A binder for the phosducin-like protein of Hamiltosporidium faces a chemically mixed site. Acidic and basic side chains lie beside an aromatic ring, small polar residues line a helix, and a hydrophobic loop offers its backbone for hydrogen bonds. All structures and binding effects described here are computed, and none has been observed experimentally.

The target sequence is: MINNKNEEIDSDEIEFIKYKNQRLQQLEKNRIPTLQSEQDLINLTKEETMIVHFFDPKFKRCDQMDKALNLVYLKFPCIQFYRIQASLASFVTKRLQIVALPTLAFFKDGYFVDSVVGFENVGNEKLDLEELNAYIENSPITKDL

The starting design, a 63-residue minibinder, is: DELERRARAILEGSPTARVVEAERTPDGILVLVERDGDDGYIVHFEDEAEMDEFIRLLRELQQ

Folding the sequences together gives this model.
């Protein structure tokens, strides 16, 4: 019978529903920030040690990089991670000659010092989470922290 | 030719590519190109004539 609204719901089922909602909320909170303007990007590069993911939602590899970064950034609390849609960053992408999407751009002391182009050196054909983590770990921006 | 070089570079990693977006920005024209590998390229142009020539070359090189 389907019409019972007053039947007691199993307390384990209630706790499972609460867990699912809390986990969904954590996943949304555990995402690197998306910059809403190119000016914000420019201002942040002046003062932060940071990695910026240049992306576009039209490209599936950008989604893969986002998912990987949302796991990896937790291991690098001294590095600020951001993402920005490339079409919002026409000046920076032109000046820094950022051509491929996804691209991770590494900034330290106001300078663009390194990049990960596509999946080069972090799995190549397929994004490799361990290689991405190792790449960041061995980066000059990390070793000085 | 610089435009032809840029078009050939995009196709070097994939034999097919297509323009999926073009928009005018304060810095010129920004074009997004998708390759079959599910990755993308940003291409910047100064004006529409340059963009149109690039698109023509890109199509020609894929024939």
């Amino acid at each position: 019978m389907i019409n019972n609204k007053n039947e007691e719901i199993d307390s384990d089922e209630i706790e499972f529903i609460k867990y699912k909602n809390q986990r969904l909320q954590q996943l949304e909170k555990n995402r690197i920030p998306t910059l809403q303007s190119e000016q914000d990007l420019i201002n942040l590069t002046k003062e932060e040690t940071m990695i910026v993911h240049f992306f576009d939602p039209k490209f599936k590899r950008c989604d893969q990089m986002d998912k990987a970064l949302n796991l990896v950034y937790l291991k690098f609390p001294c590095i600020q991670f951001y993402r920005i849609q490339a079409s919002l960053a026409s000046f920076v992408t032109k000046r820094l000659q950022i051509v491929a999407l996804p691209t991770l751009a590494f900034f330290k002391d106001g300078y663009f010092v390194d990049s990960v182009v596509g999946f080069e050196n972090v799995g190549n054909e397929k994004l490799d989470l361990e290689e991405l983590n190792a790449y960041i770990e061995n980066s000059p921006i990390t070793k000085d922290l | 030719d610089e435009l032809e070089r840029r078009a050939r570079a995009i196709l070097e990693g994939s034999p097919t590519a297509r323009v999926v977006e073009a928009e005018r920005t304060p810095d010129g024209i920004l074009v997004l190109v998708e390759r079959d590998g599910d990755d993308g390229y940003i291409v910047h142009f100064e004006d529409e004539a340059e963009m149109d020539e690039f698109i023509r070359l890109l199509r020609e090189l894929q024939q």

The binder meets the site with three strands and their loops. The first strand lies by target K58, the second by target D56 and F59, and the third pairs with the backbone of target V99 and L101. Each variant is made from the working design, the best so far, and compared with it.

In this model, H44N appears to leave the binder worse at binding the target. On the third strand, binder H44 rests against target S90 and K94 and hydrogen-bonds to T93. The smaller asparagine only grazes these residues, which suggests that a polar group cannot stand in for the ring's reach and surface.

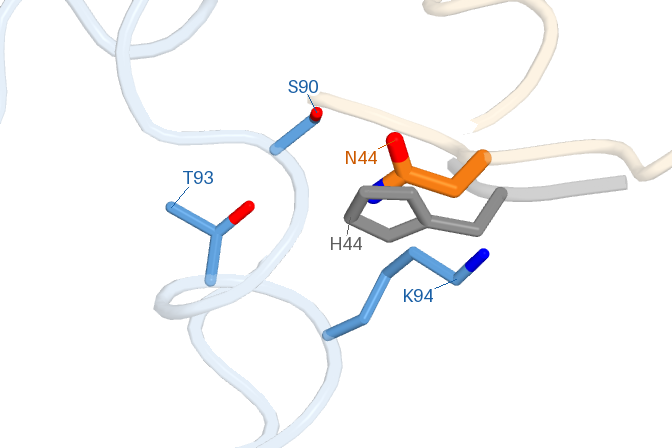
H44N is shown with target S90, T93 and K94, the old side chain in gray, the new one in orange and the target's residues in blue. These views use one predicted model apiece and draw its polar contacts as dashes; a bond that most other predictions lack is treated as absent in the text.

With A9R and H44N together, the predicted affinity for the target falls. Position 9, on the binder's first helix, makes no steady contact as either residue. Binder N44 reaches target K94 this time but again lacks the hydrogen bond to T93, so the loss of histidine is the likely cause.

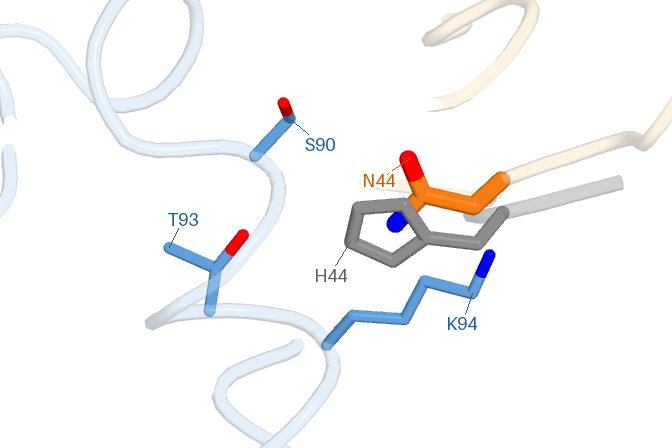
H44N is shown beside target S90, T93 and K94.

With V33I and G37P, the binder likely ranks alongside the working design, which stays unchanged. Either side chain at position 33, on the second strand, merely brushes target F59. Proline in the following loop gives up a backbone hydrogen bond to target R61, while binder D39 settles against that arginine, perhaps compensating.

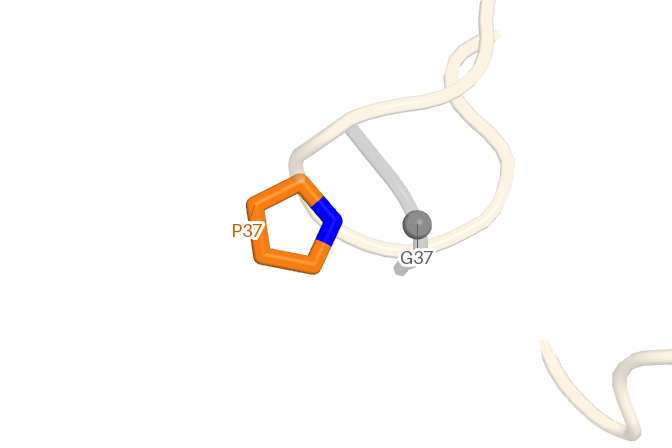
G37P is shown with the old binder laid onto the new pose and no target residue near enough to draw.

The next variant carries V31L and D38G; binding rises, according to the model. Position 31, on the second strand, has no steady target contact before or after. Glycine at the start of the third strand gives up binder D38's backbone hydrogen bonds with target K60 and R61, while binder E23 and L30 gain contacts with target S87. The sheet may sit more favorably, but neither edit can be credited alone. Both enter the working design.

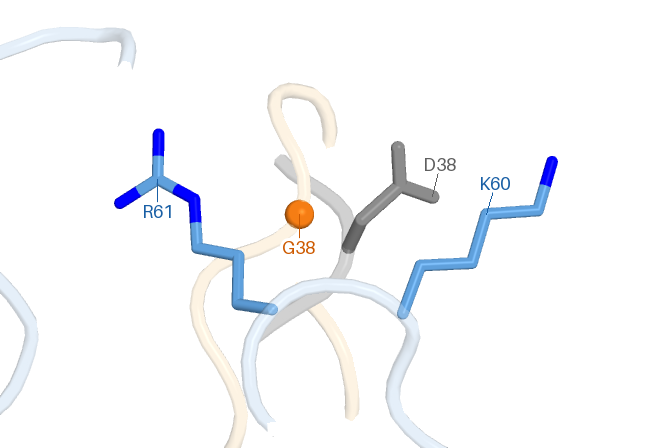
D38G is shown with target K60 and R61.

For I42M, predicted binding goes down. Binder I42, on the third strand, nestles among target A86, T93, I98, V99 and L101 and pairs its backbone with V99. Methionine keeps all of this, although binder T25 slips off target S90, so the contacts explain little. Isoleucine branches close to the backbone and may hold the strand better than flexible methionine does.

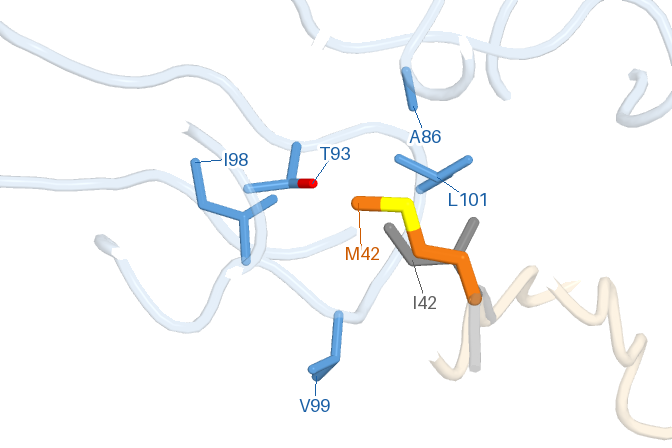
I42M is shown among target A86, T93, I98, V99 and L101.

In this model, L30G appears to leave the binder no better or worse at binding, and it is not kept. Removing this second-strand leucine ends its contact with target S87. Binder T25 and I42 take up that serine, with I42 leaving some of its usual partners, so neighbors seem able to cover the gap.

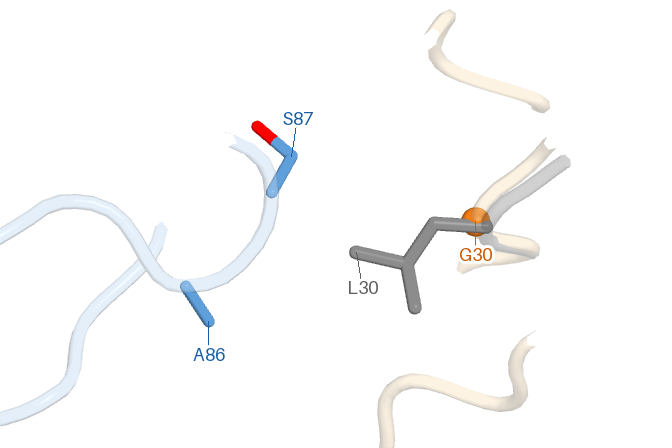
L30G is shown next to target A86 and S87.

With V33T and E34D, the computed affinity falls sharply. Binder E34, on the second strand, lies against the ring of target F59, whereas aspartate, one methylene shorter, has no steady contact. Binder T33 moves closer to that ring, but also puts a hydroxyl where valine had a methyl. Lost reach or added polarity could be responsible.

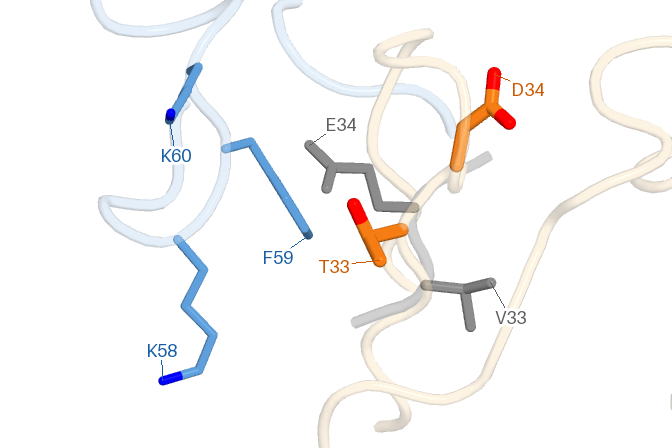
E34D and V33T are shown with target K58, F59 and K60.

With E21D, the binder is expected to rank level with the working design, and glutamate stays. Both acids at this first-strand position touch target K58 and form a salt bridge with it. The long, flexible lysine can probably accommodate the shorter partner.

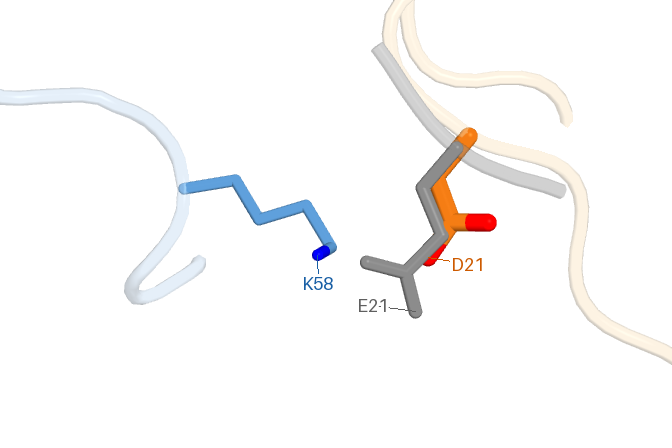
E21D is shown facing target K58.

Another variant combines D39W and I42H; modelled binding drops steeply. On the third strand, tryptophan trades a salt bridge with target R61 for contact with R61, G118 and F119. Histidine keeps the backbone pairing but turns from target T93 and I98 toward F59 and D56, hydrogen-bonding to the latter. A polar ring may suit this largely hydrophobic patch poorly, though the two edits are not separated here.

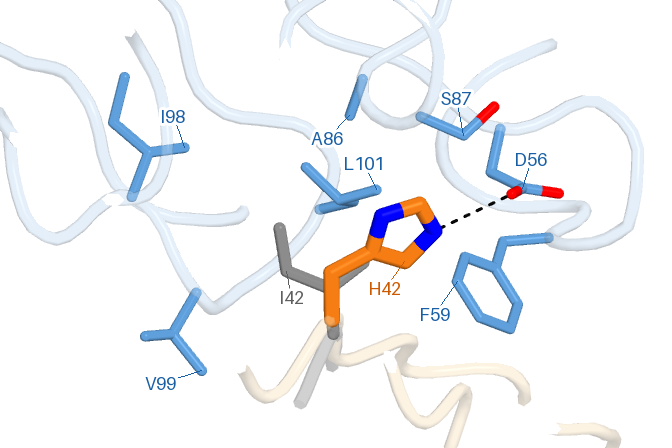
I42H is shown with target D56, F59, A86, S87, I98, V99 and L101.

For E23R with L32D, predicted binding goes far down. Arginine on the first strand keeps the hydrogen bond to target S87, but exchanges one like-charge neighbor, target D56, for another, K58. On the second strand, binder L32 had covered target D56 and F59; aspartate loses that fit and sets acid beside acid. Either repulsion could contribute.

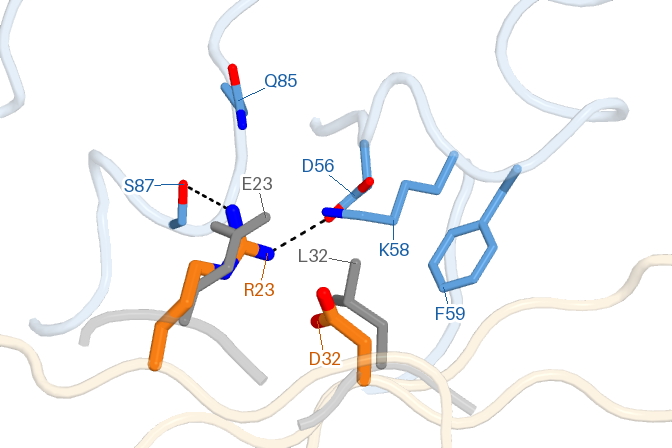
E23R and L32D are shown with target D56, K58, F59, Q85 and S87.

In this model, E21I with L30Y appears to leave the binder much worse at binding. Isoleucine cannot form the salt bridge to target K58, and tyrosine brings a larger ring to where leucine met target S87. The variant cannot be placed reliably on the target, so lost charge pairing and crowding remain guesses.

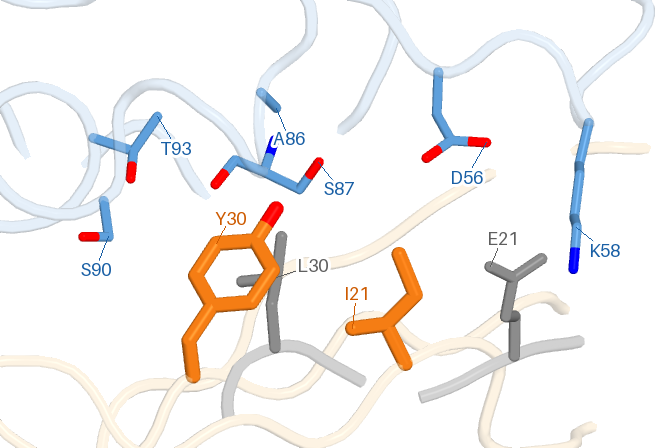
L30Y and E21I are shown with target D56, K58, A86, S87, S90 and T93.

With L32W, the expected affinity falls. Tryptophan retains leucine's contacts with target D56 and F59, adds a hydrogen bond to D56 and reaches K58. Elsewhere, however, binder E23 loses its hydrogen bond to target S87, and binder T25 leaves target S90. The bulky ring may gain locally while lifting the binder away from the target's helix.

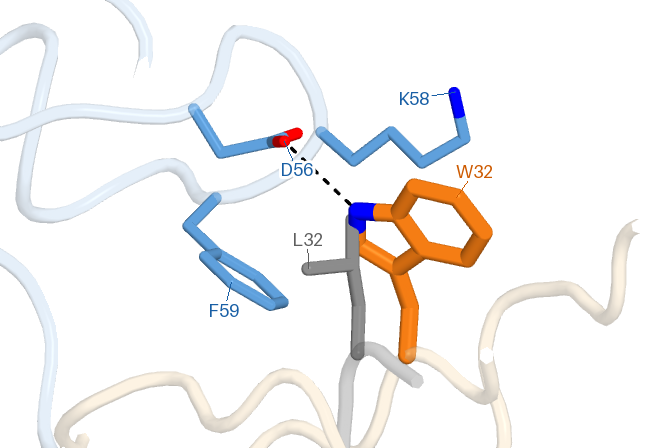
L32W is shown against target D56, K58 and F59.

With L32Y and E34W, the binder likely ranks below the working design. Tyrosine adds target K58 to leucine's partners, and tryptophan takes glutamate's place against target F59. Binder E23 again loses its bond to target S87, and binder I42 parts from target A86. This fits the idea that a ring at position 32 disturbs the seating, although E34W may share the cost.

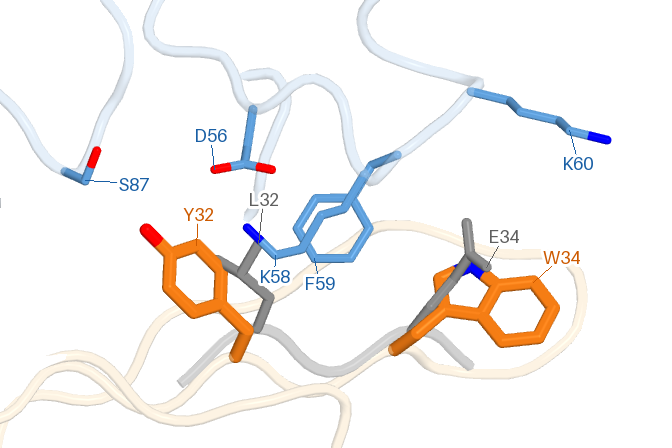
L32Y and E34W are shown with target D56, K58, F59, K60 and S87.

The next edit is E23I; binding rises, according to the model. Binder E23 hydrogen-bonds to target S87 but holds its negative charge near target D56. Isoleucine leans on the same serine without any charge, and binder D27 gains contact with target S90. Relief from repulsion probably outweighs the lost hydrogen bond, a relief that arginine, close to target K58, would not fully offer. E23I joins the working design.

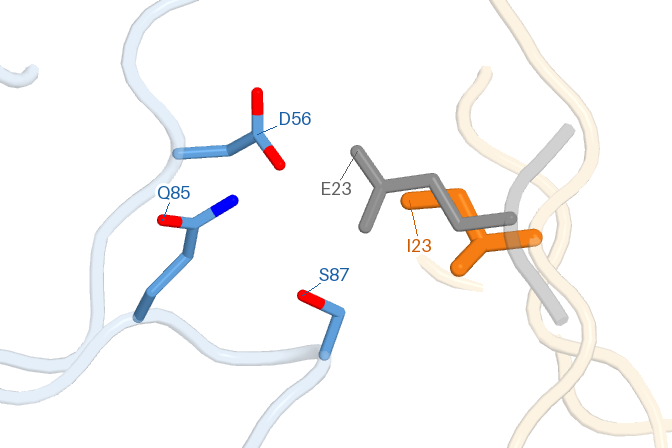
E23I is shown with target D56, Q85 and S87.

For A9R alone, predicted binding stays put, and the edit is left out. Neither alanine nor arginine at this helix position engages the target steadily. This supports reading H44N as the costly half of the earlier pair.

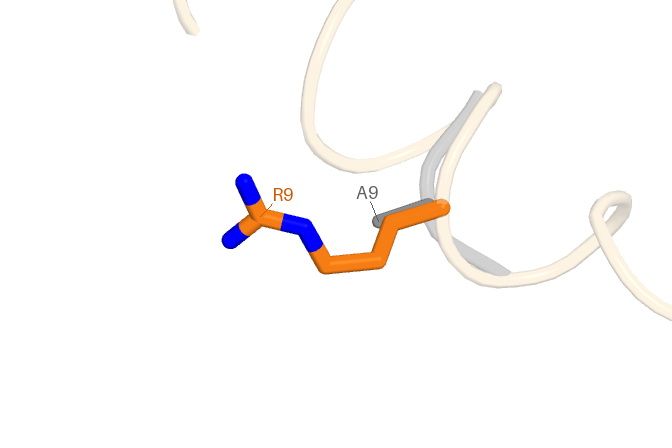
A9R is shown with no target residue close enough to draw.

In this model, G37D appears to make binding neither better nor worse, so glycine remains. This loop position hydrogen-bonds to target R61 through its backbone, as aspartate also does. The new acid forms no salt bridge, a reminder that nearby opposite charges do not always pair.

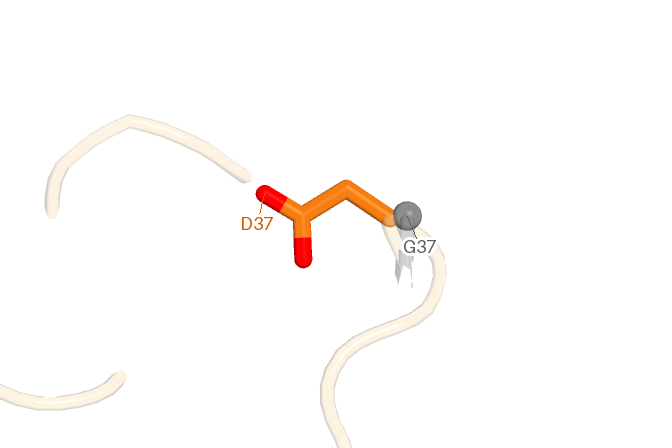
G37D is shown with no target residue within drawing range.

With G40R and H44Y, the computed affinity falls a long way. Binder G40 pairs its backbone with target L101, where a long side chain may have no room, and tyrosine may be too large for histidine's place by target S90, T93 and K94. No trustworthy arrangement of the complex emerges, so neither explanation can be checked.

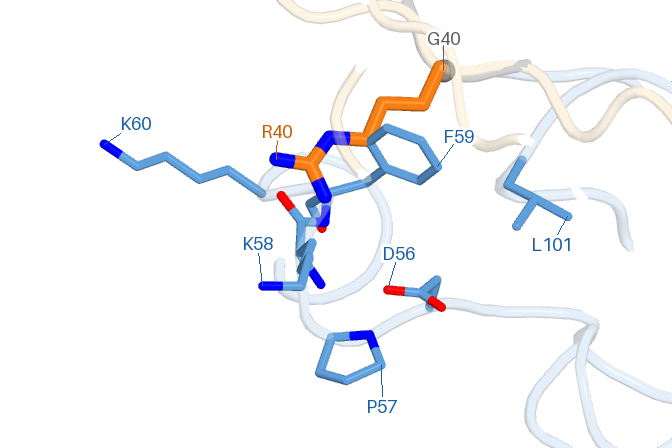
G40R is shown with the variant laid onto the earlier design's pose, near target D56, P57, K58, F59, K60 and L101.

With I42L, the binder is predicted to rank below the working design. Leucine preserves the backbone pairing and most of isoleucine's neighbors, but misses target I98. Binder I23 also comes off target S87, and binder L32 off target F59. Since leucine and isoleucine are isomers, shape probably matters here beyond hydrophobicity, as methionine also suggested.

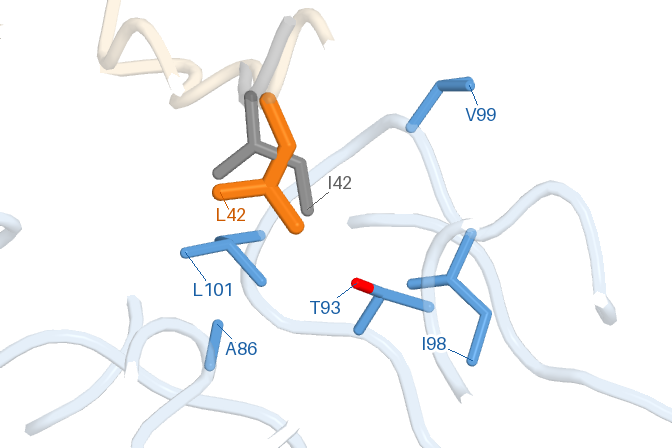
I42L is shown among target A86, T93, I98, V99 and L101.

Another variant carries D39Y; modelled binding holds steady, and aspartate is retained. Tyrosine replaces the salt bridge to target R61 by lying against that arginine and hydrogen-bonding to it, apparently an even trade. Tolerance of a ring here hints that I42H was the more harmful partner of D39W, though tyrosine is not tryptophan.

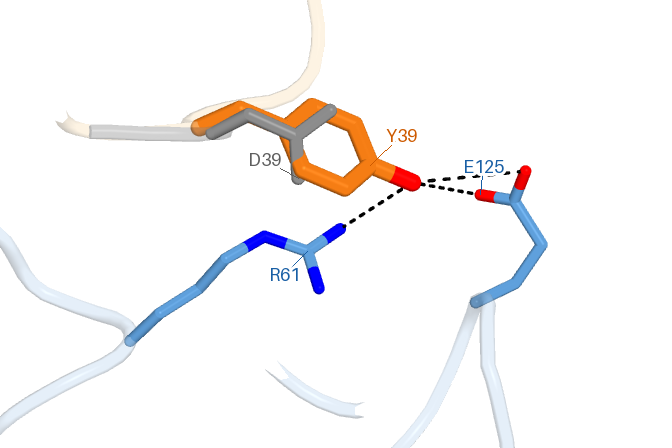
D39Y is shown with target R61 and E125.

The best design overall carries V31L, D38G and E23I. It is predicted to bind far better than the starting design, and its interface is modelled with confidence.

Its sequence is: DELERRARAILEGSPTARVVEAIRTPDGILLLVERDGGDGYIVHFEDEAEMDEFIRLLRELQQ

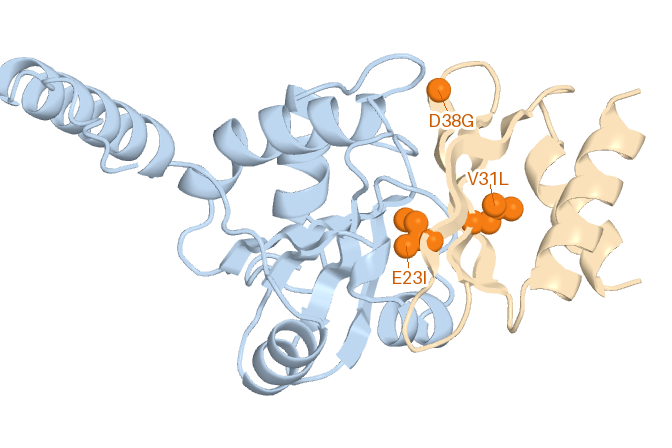
The final complex is shown with the target in pale blue, the binder in pale orange and the side chains that differ from the start as orange spheres.

Against this target, the predictions favor a third strand that pairs with the backbone of target L101 and V99 through binder G40 and I42. Isoleucine suits the hydrophobic patch better than leucine or methionine, and histidine at binder position 44 suits target S90, T93 and K94 better than asparagine. Around target F59, they favor a medium-sized aliphatic residue at binder position 32 and, less certainly, the reach of glutamate at 34. Binder position 23 does best uncharged and hydrophobic beside target S87, while either acid at 21 serves target K58. Binder L31 and G38 are favored as a pair, and positions 9, 30, 37 and 39 accept some change.

The predictions argue against like charges near target D56 or K58 and against large rings at binder position 32. On the weaker evidence of combined edits, they also discourage a polar residue at 42 and added bulk at 30, 40 or 44. A new contact appears worth having only when it does not cost more elsewhere along the sheet.